Mutating a nanobody against a bacterial RNase H type-1 domain-containing protein

The target, a bacterial RNase H type-1 domain-containing protein or one domain of it: MTPSKKSKAVIFIDGASRGNPGPSSAGVVIQDTNGKILKTLSKRIGKTTNNIAEYFGLIFALQEALKMKLTEVEIFTDSELLAKQYGGEYKVKDDLLKLLFPLIINLSEGFRKVTVSHVPRERNKLADEAANKALDEGFFL

The starting nanobody binder, numbered sequentially like the target: QLQLVESGGGLVQAGGSMRLSCAASRNVRIYWRGWHRQAPGKQRELVAKIFISYEYYADSVKGRFTISRDNTKNTVYLQMNSLKVEDTAVYYCAATSPLGDPWYWGQGTQVTVSS

Modelled complex:
Amino acid sequence: MTPSKKSKAVIFIDGASRGNPGPSSAGVVIQDTNGKILKTLSKRIGKTTNNIAEYFGLIFALQEALKMKLTEVEIFTDSELLAKQYGGEYKVKDDLLKLLFPLIINLSEGFRKVTVSHVPRERNKLADEAANKALDEGFFL
Amino acid sequence: QLQLVESGGGLVQAGGSMRLSCAASRNVRIYWRGWHRQAPGKQRELVAKIFISYEYYADSVKGRFTISRDNTKNTVYLQMNSLKVEDTAVYYCAATSPLGDPWYWGQGTQVTVSS
Repeated sequence: MTPSKKSKAVIFIDGASRGNPGPSSAGVVIQDTNGKILKTLSKRIGKTTNNIAEYFGLIFALQEALKMKLTEVEIFTDSELLAKQYGGEYKVKDDLLKLLFPLIINLSEGFRKVTVSHVPRERNKLADEAANKALDEGFFL
Repeated sequence: QLQLVESGGGLVQAGGSMRLSCAASRNVRIYWRGWHRQAPGKQRELVAKIFISYEYYADSVKGRFTISRDNTKNTVYLQMNSLKVEDTAVYYCAATSPLGDPWYWGQGTQVTVSS
């Protein structure tokens, strides 16, 4: 299948933080259109807030999708704030989020289509598990 | 400073079509770009806006108007089809960003639909 035209994916993202601020991570689960898991990312971010971790989840998802040559991505998050800020419904006022927002938009321009939508937490379990796995593994080090 | 320059307005018969253009003086890819209109004696209303892959349309124009963008020219377009007399208004190009920028407005272009 050529990467330029038919490469679609469904992606779930989550940010986790042990404290706000506290040790933080992001989880990303990339699926094909049939729900088969293609890739899972579990990444530590350092000490930050939950909202920053959610933004990093989106950044990591977009970066990986570009590396996989995906051209259309439908991204789901249990962060209503992230989904509404990406869609332009909410303004971005936090200074650190303001720095990350242009990066997210620049990454999005590498795709034919990007959507970011809110889902209830119970529909985001795999991304939540991936994020927590990164934090749990770092705990012993 | 962001400057917005509208073009394409004029007189058209009901049922006809018209395309408005709005060029921005610099890169505005992170901005909501859109069109508002104001008919005589009425308040200014949002007609359509576009941000990334998101599009919004007022109910009164859904199915008749299409907003689009050409990022290489920093330009947005409003294609208006099946025009009605009640679409007669001054159309203003507008831009804002989710990062707290003020609203930027063009000077407006008159669209007159005659029956």

Every structure, gain and loss described here is a computational estimate, not a measurement.

In round 1, what do the binder mutations Arg29→His and Ser53→Leu do?

Prediction: The pair underperforms in silico, so the starting design remains the parent on which mutations are made. Neither version can be placed reliably on the target, so contacts cannot explain the effect of these CDR1 and CDR2 changes.

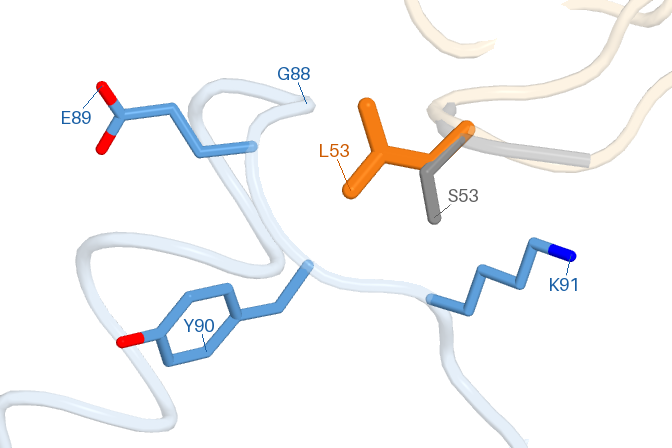
Ser53→Leu near target Glu89, Tyr90 and Lys91, with the old binder overlaid on the new pose, the old side chain gray, the new one orange and target residues blue. In every panel, a dashed line is a polar contact in that particular model; the discussion ignores those that don't recur across predictions.

How do Tyr54→Arg in CDR2 and Asp101→Leu in CDR3 fare in round 2?

Prediction: They are expected to hurt and are dropped. Both make the binder more positive, but its placement remains too uncertain to suggest a cause.

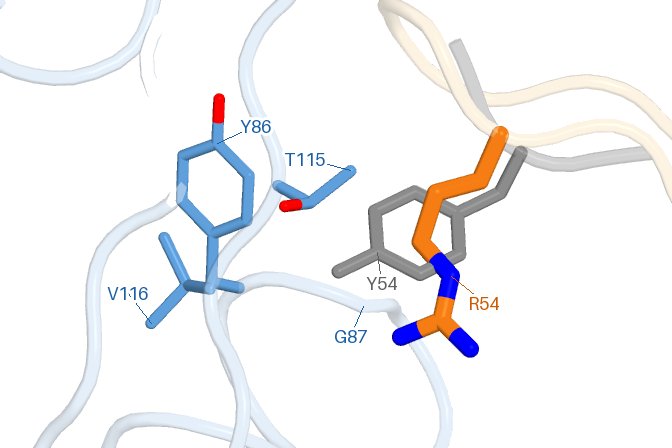
Tyr54→Arg with target Tyr86, Gly87, Thr115 and Val116.

What happens in round 3 with Tyr54→Asn and Leu99→Phe?

Prediction: This design is predicted to bind better and becomes the parent. A credible binding mode emerges, with Phe99 in CDR3 resting against target Val92, Lys98, Phe101 and Pro102, while Asn54 only grazes target Tyr86 and Val114. An aromatic ring plausibly suits the largely nonpolar patch around Phe99, although either mutation could contribute.

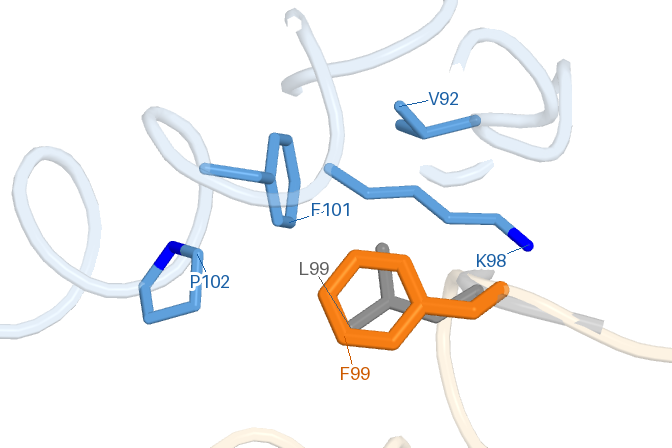
Leu99→Phe with target Val92, Lys98, Phe101 and Pro102.

What follows from Thr96→Glu and Phe99→Leu, both in CDR3, in round 4?

Prediction: The combination is computed to be unfavorable, and the parent stays. Thr96 hydrogen-bonds to target Lys91 in the parent, and Phe99 covers the nonpolar patch, but the variant has no dependable placement. Glutamate could in principle pair with lysine, yet evidently does not make up for what is removed.

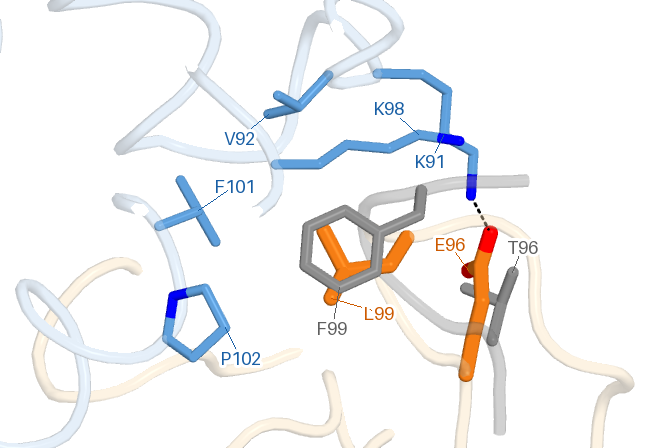
Phe99→Leu and Thr96→Glu with target Lys91, Val92 and Phe101.

In round 5, how does CDR3 respond to Ser97→Tyr and Gly100→Thr?

Prediction: The variant is predicted to bind far worse and is discarded. In the parent, the Ser97 backbone hydrogen-bonds to target Lys91, and Gly100 brushes target Lys91 and Lys93. The binding mode now becomes uncertain, perhaps because larger side chains crowd or reshape the loop.

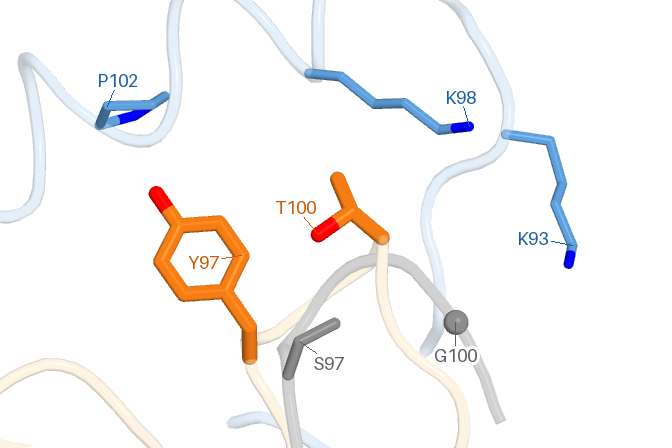
Ser97→Tyr and Gly100→Thr with target Lys93, Lys98 and Pro102.

What about Ile30→Thr in CDR1 and Ser53→Leu in CDR2, in round 6?

Prediction: Together they outperform the parent in silico and are carried forward. Thr30 keeps isoleucine's contact with target Ile105. Position 53 trades a hydrogen bond to the target's Val114 backbone for packing against target Lys113 and Val114, whose hydrocarbon portions probably suit leucine. Binder Asn54 also gains a hydrogen bond to the target's Tyr86 backbone. Leu53 was part of an unfavorable pair in round 1, so the accompanying residues appear to matter.

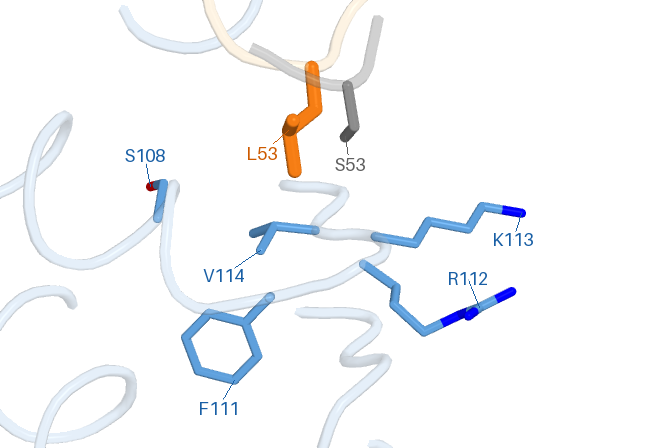
Ser53→Leu with target Phe111, Lys113 and Val114.

Where do Ile52→Arg and Gly100→Ser lead in round 7?

Prediction: They are expected to hurt greatly and are not kept. Ile52 in CDR2 nestles among target Tyr86, Phe101 and Ile105, whereas arginine retains only Ile105, suggesting that charge fits this hydrophobic surface poorly. Binder Arg29, Thr30 and Phe51 lose packing too. Ser100, like glycine, merely skims target Lys91.

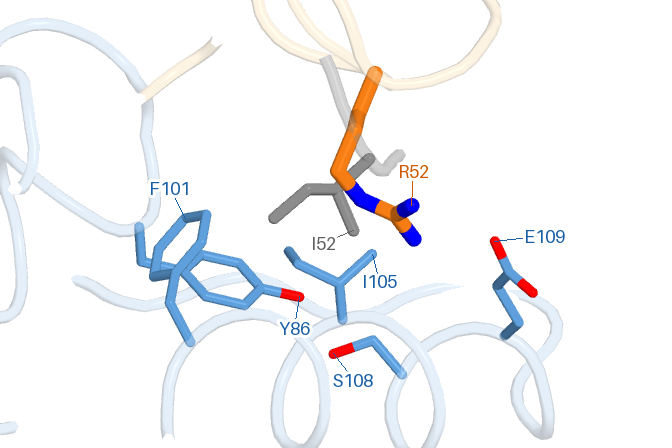
Ile52→Arg with target Tyr86, Phe101 and Ile105.

What is the effect of Arg29→Lys and Thr96→Tyr in round 8?

Prediction: It is computed to be strongly unfavorable, so the parent stands. Lys29 preserves arginine's packing and salt bridge with target Glu109. Tyr96, however, makes no lasting contact, and the hydrogen bonds from binder Thr96 and Ser97 to target Lys91 disappear. That points toward position 96 without isolating it.

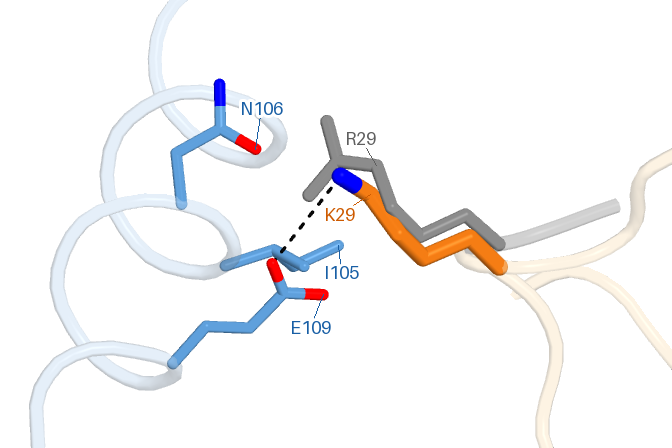
Arg29→Lys with target Ile105, Asn106 and Glu109.

How does round 9 turn out, with Ile52→Arg and Phe99→Leu?

Prediction: Far worse binding is predicted, and both are dropped. The parent's Ile52 and Phe99 both lean on target Phe101 and its neighbors. Altering them together leaves no reliable binding mode, possibly because both loops lose hydrophobic support.

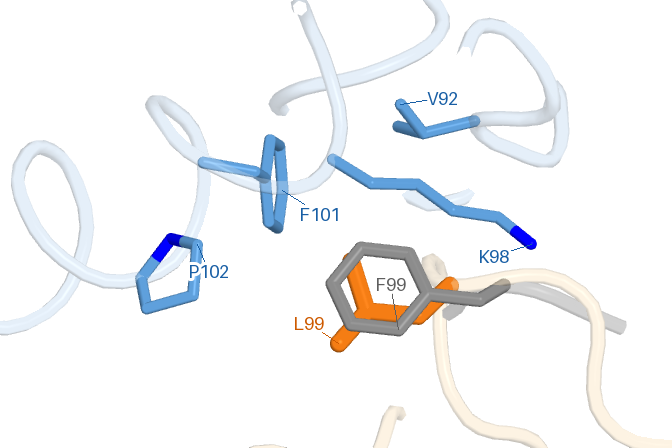
Phe99→Leu with target Val92, Lys98, Phe101 and Pro102.

And Ile52→Arg with Pro98→Met, in round 10?

Prediction: This pair underperforms in silico and is set aside. Arg52 touches target Ile105 and Glu109 but leaves the aromatic Tyr86 and Phe101, and binder Arg29, Thr30 and Phe51 again lose packing. In CDR3, Met98 keeps proline's contact with target Phe101 and adds target Pro102, but loses the backbone hydrogen bond to target Val92. Either mutation could be responsible.

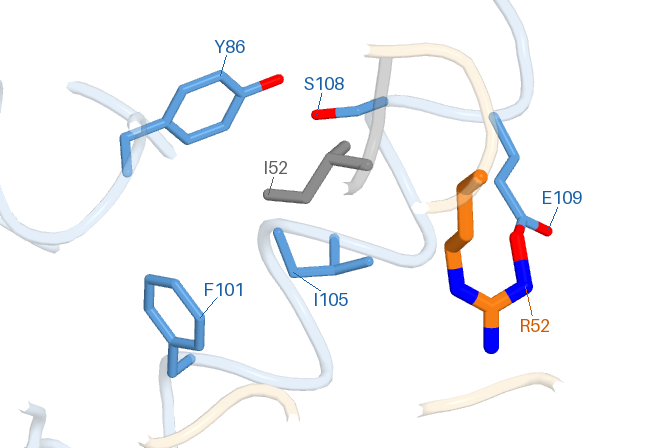
Ile52→Arg with target Tyr86, Phe101, Ile105 and Glu109.

What do Gly100→Ser and Pro102→Asp in the binder's CDR3 bring in round 11?

Prediction: They are expected to help, giving a new parent. Where glycine only brushed target Lys91, the Ser100 backbone hydrogen-bonds to it. Asp102, like the proline, has no stable target contact, but neighboring Asp101 gains a salt bridge to target Lys93. Binder Phe51 adds packing on target Gly87, while binder Arg29, Trp32 and Asn54 give up contacts. A more acidic, reshaped loop may suit these target lysines.

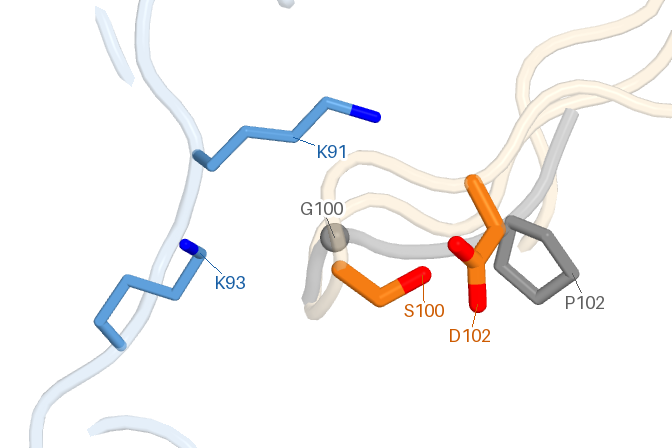
Gly100→Ser and Pro102→Asp with target Lys91 and Lys93.

In round 12, what comes of Ile52→Glu and Ser97→Asn?

Prediction: The design underperforms by a wide margin in silico and is discarded. The parent sets Ile52 against target Tyr86 and Ile105 and bonds the Ser97 backbone to target Lys91, but the variant cannot be positioned with confidence. Negative charge may suit position 52 no better than positive, though Asn97 could contribute.

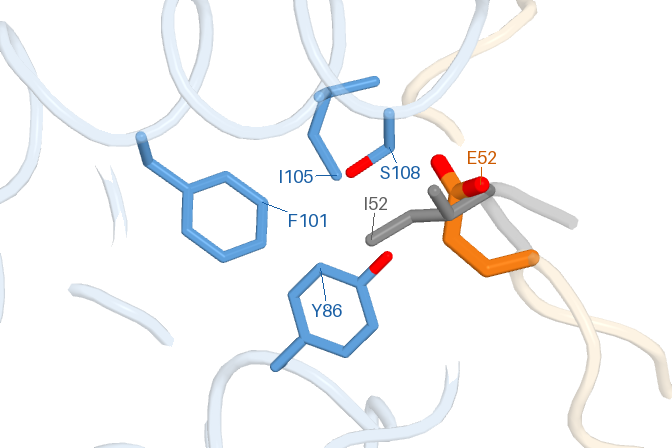
Ile52→Glu with target Tyr86, Phe101 and Ile105.

How do Leu53→Asp and Phe99→Leu compare with the parent in round 13?

Prediction: They are computed to be highly unfavorable and are not retained. Asp53 stays against target Lys113 and hydrogen-bonds to the Val114 backbone, but gives up packing on target Phe111 and Val114. Leu99 gains a backbone hydrogen bond to target Lys98 and no longer reaches target Pro102. Among other shifts, binder Asp101 loses its salt bridge to target Lys93. The new hydrogen bonds apparently cannot offset these losses.

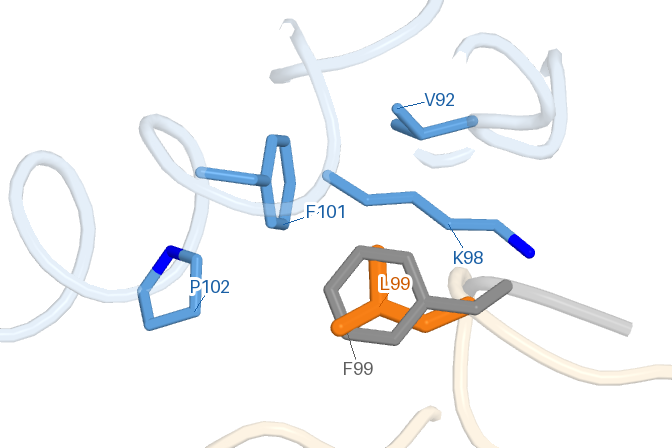
Phe99→Leu with target Val92, Lys98, Phe101 and Pro102.

What do Arg29→Glu and Phe51→Arg change in round 14?

Prediction: Binding is predicted to be much worse, leaving the parent in place. Arg29 forms a salt bridge with target Glu109 and a hydrogen bond with target Asn106, whereas Glu29 puts like charges together. In CDR2, Phe51 lies across target Tyr86, Gly87, Gly88 and Phe101; arginine instead bonds to the Tyr86 backbone and touches target Ile105. Binder Ile52 and Leu53 also shift partners. Repulsion and lost aromatic packing are both plausible causes.

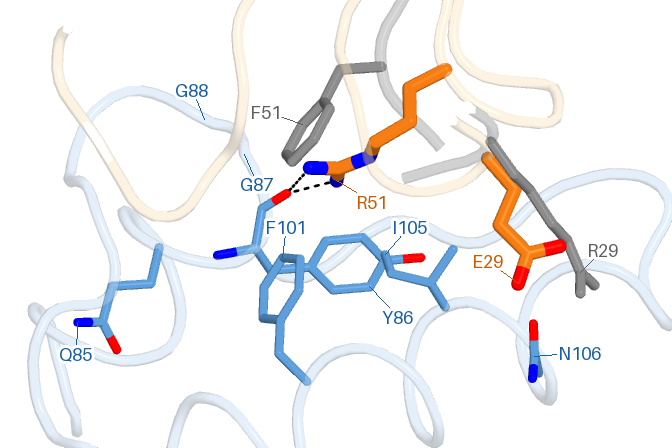
Phe51→Arg and Arg29→Glu with target Tyr86, Phe101, Ile105 and Asn106.

What does Pro98→Arg do alone in round 15?

Prediction: It is computed to be favorable and joins the parent. Arginine keeps the backbone hydrogen bond with target Val92, leaves target Phe101, lies along target Gly88 and Lys91, and hydrogen-bonds to the Gly88 backbone. Binder Trp32 also engages Gly88. These gains seem to outweigh the nearby positive charge of Lys91 and losses such as its hydrogen bond with binder Thr96.

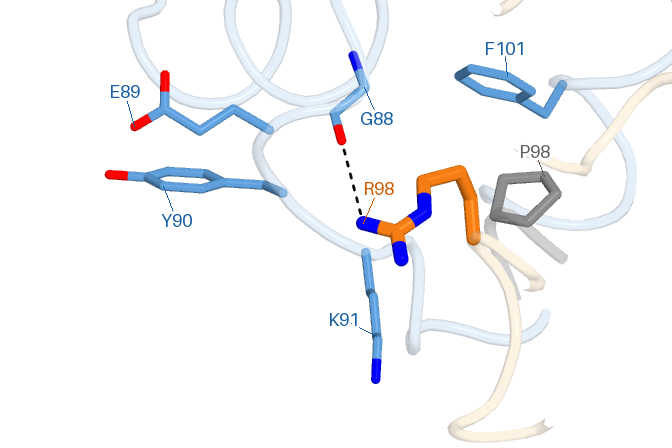
Pro98→Arg with target Gly88, Lys91 and Phe101.

What happens with Arg98→Met in round 16?

Prediction: Methionine is expected to hurt, so arginine stays. Met98 keeps the backbone bond to target Val92 and touches target Gly88 and Phe101, but its side chain cannot donate a hydrogen bond to Gly88. Contacts also shift elsewhere, yet the result suggests that this polar interaction is worth more than relief from repulsion by target Lys91.

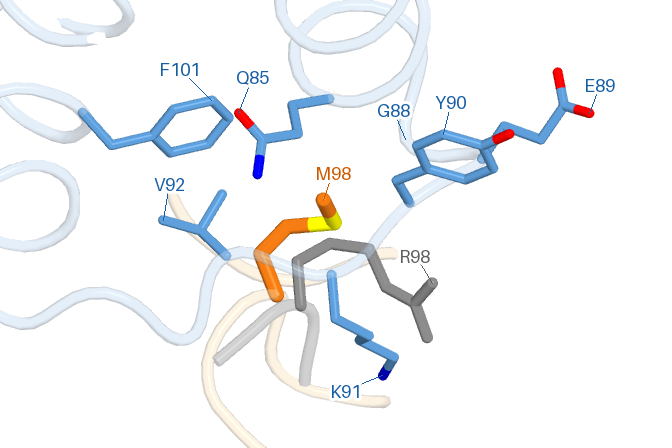
Arg98→Met with target Gly88, Lys91, Val92 and Phe101.

In round 17, how do Ser97→Gln and Arg98→Gln fare?

Prediction: They underperform heavily in silico and are dropped. Gln97 makes a backbone hydrogen bond to target Lys91, which serine only grazes in this parent. Gln98 keeps the bond to target Val92 but leaves Gly88 for the target's Tyr90 backbone and Phe101. Binder Trp32 loses its bond to Gly88, and Phe51 its contact with target Gly87, so a looser hold on this target loop may explain the decline.

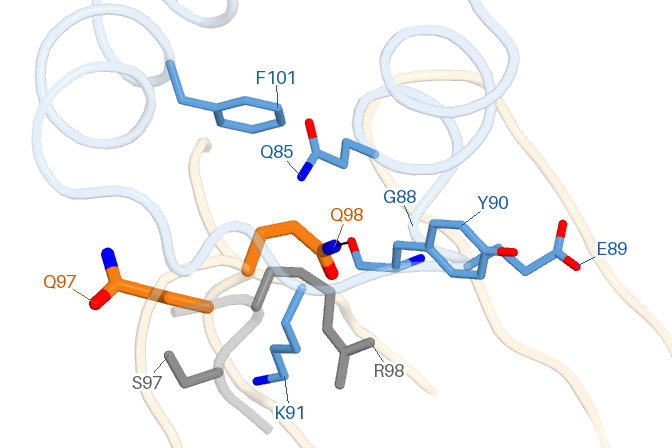
Arg98→Gln and Ser97→Gln with target Gly88, Tyr90, Lys91 and Phe101.

The best design overall comes from round 15 and carries Ile30→Thr, Ser53→Leu, Tyr54→Asn, Pro98→Arg, Leu99→Phe, Gly100→Ser and Pro102→Asp. It is predicted to bind far better than the start, with a confidently modelled interface.

Its sequence: QLQLVESGGGLVQAGGSMRLSCAASRNVRTYWRGWHRQAPGKQRELVAKIFILNEYYADSVKGRFTISRDNTKNTVYLQMNSLKVEDTAVYYCAATSRFSDDWYWGQGTQVTVSS

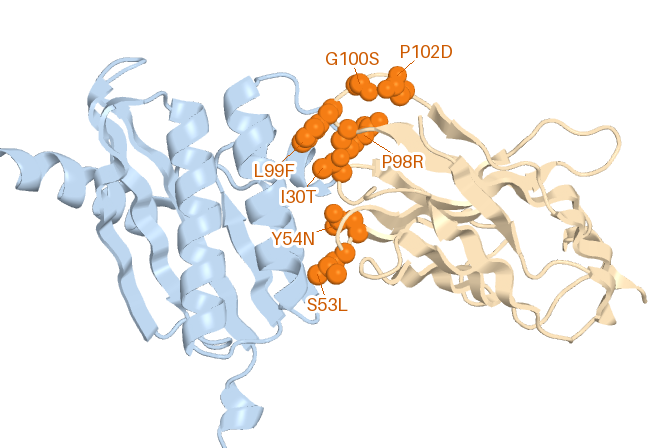
The final complex, with the target pale blue, the binder pale orange and side chains that differ from the start as orange spheres.

What does this target want from a binder?

The predictions favor a hydrophobic center: binder Phe51 and Ile52 over the surface formed by target Tyr86, Phe101 and Ile105, Leu53 against target Lys113 and Val114, and aromatic Phe99 against target Val92, Lys98 and Phe101.

Around it, they favor polar partners. Binder Arg98, the only retained mutation tested alone, hydrogen-bonds to the target backbone at Gly88 and Val92, as binder Trp32 does at Gly88 and Asn54 at Tyr86. The binder's Ser100 backbone and acidic Asp101 hold target Lys91, while its basic Arg29 and framework Asn71 meet target Glu109.

They disfavor replacing binder Arg98 with methionine. On the weaker evidence of paired mutations, they also disfavor charge at binder positions 51 to 53, an acid at 29, larger residues at 96 and 97, glutamine at 98 and leucine at 99.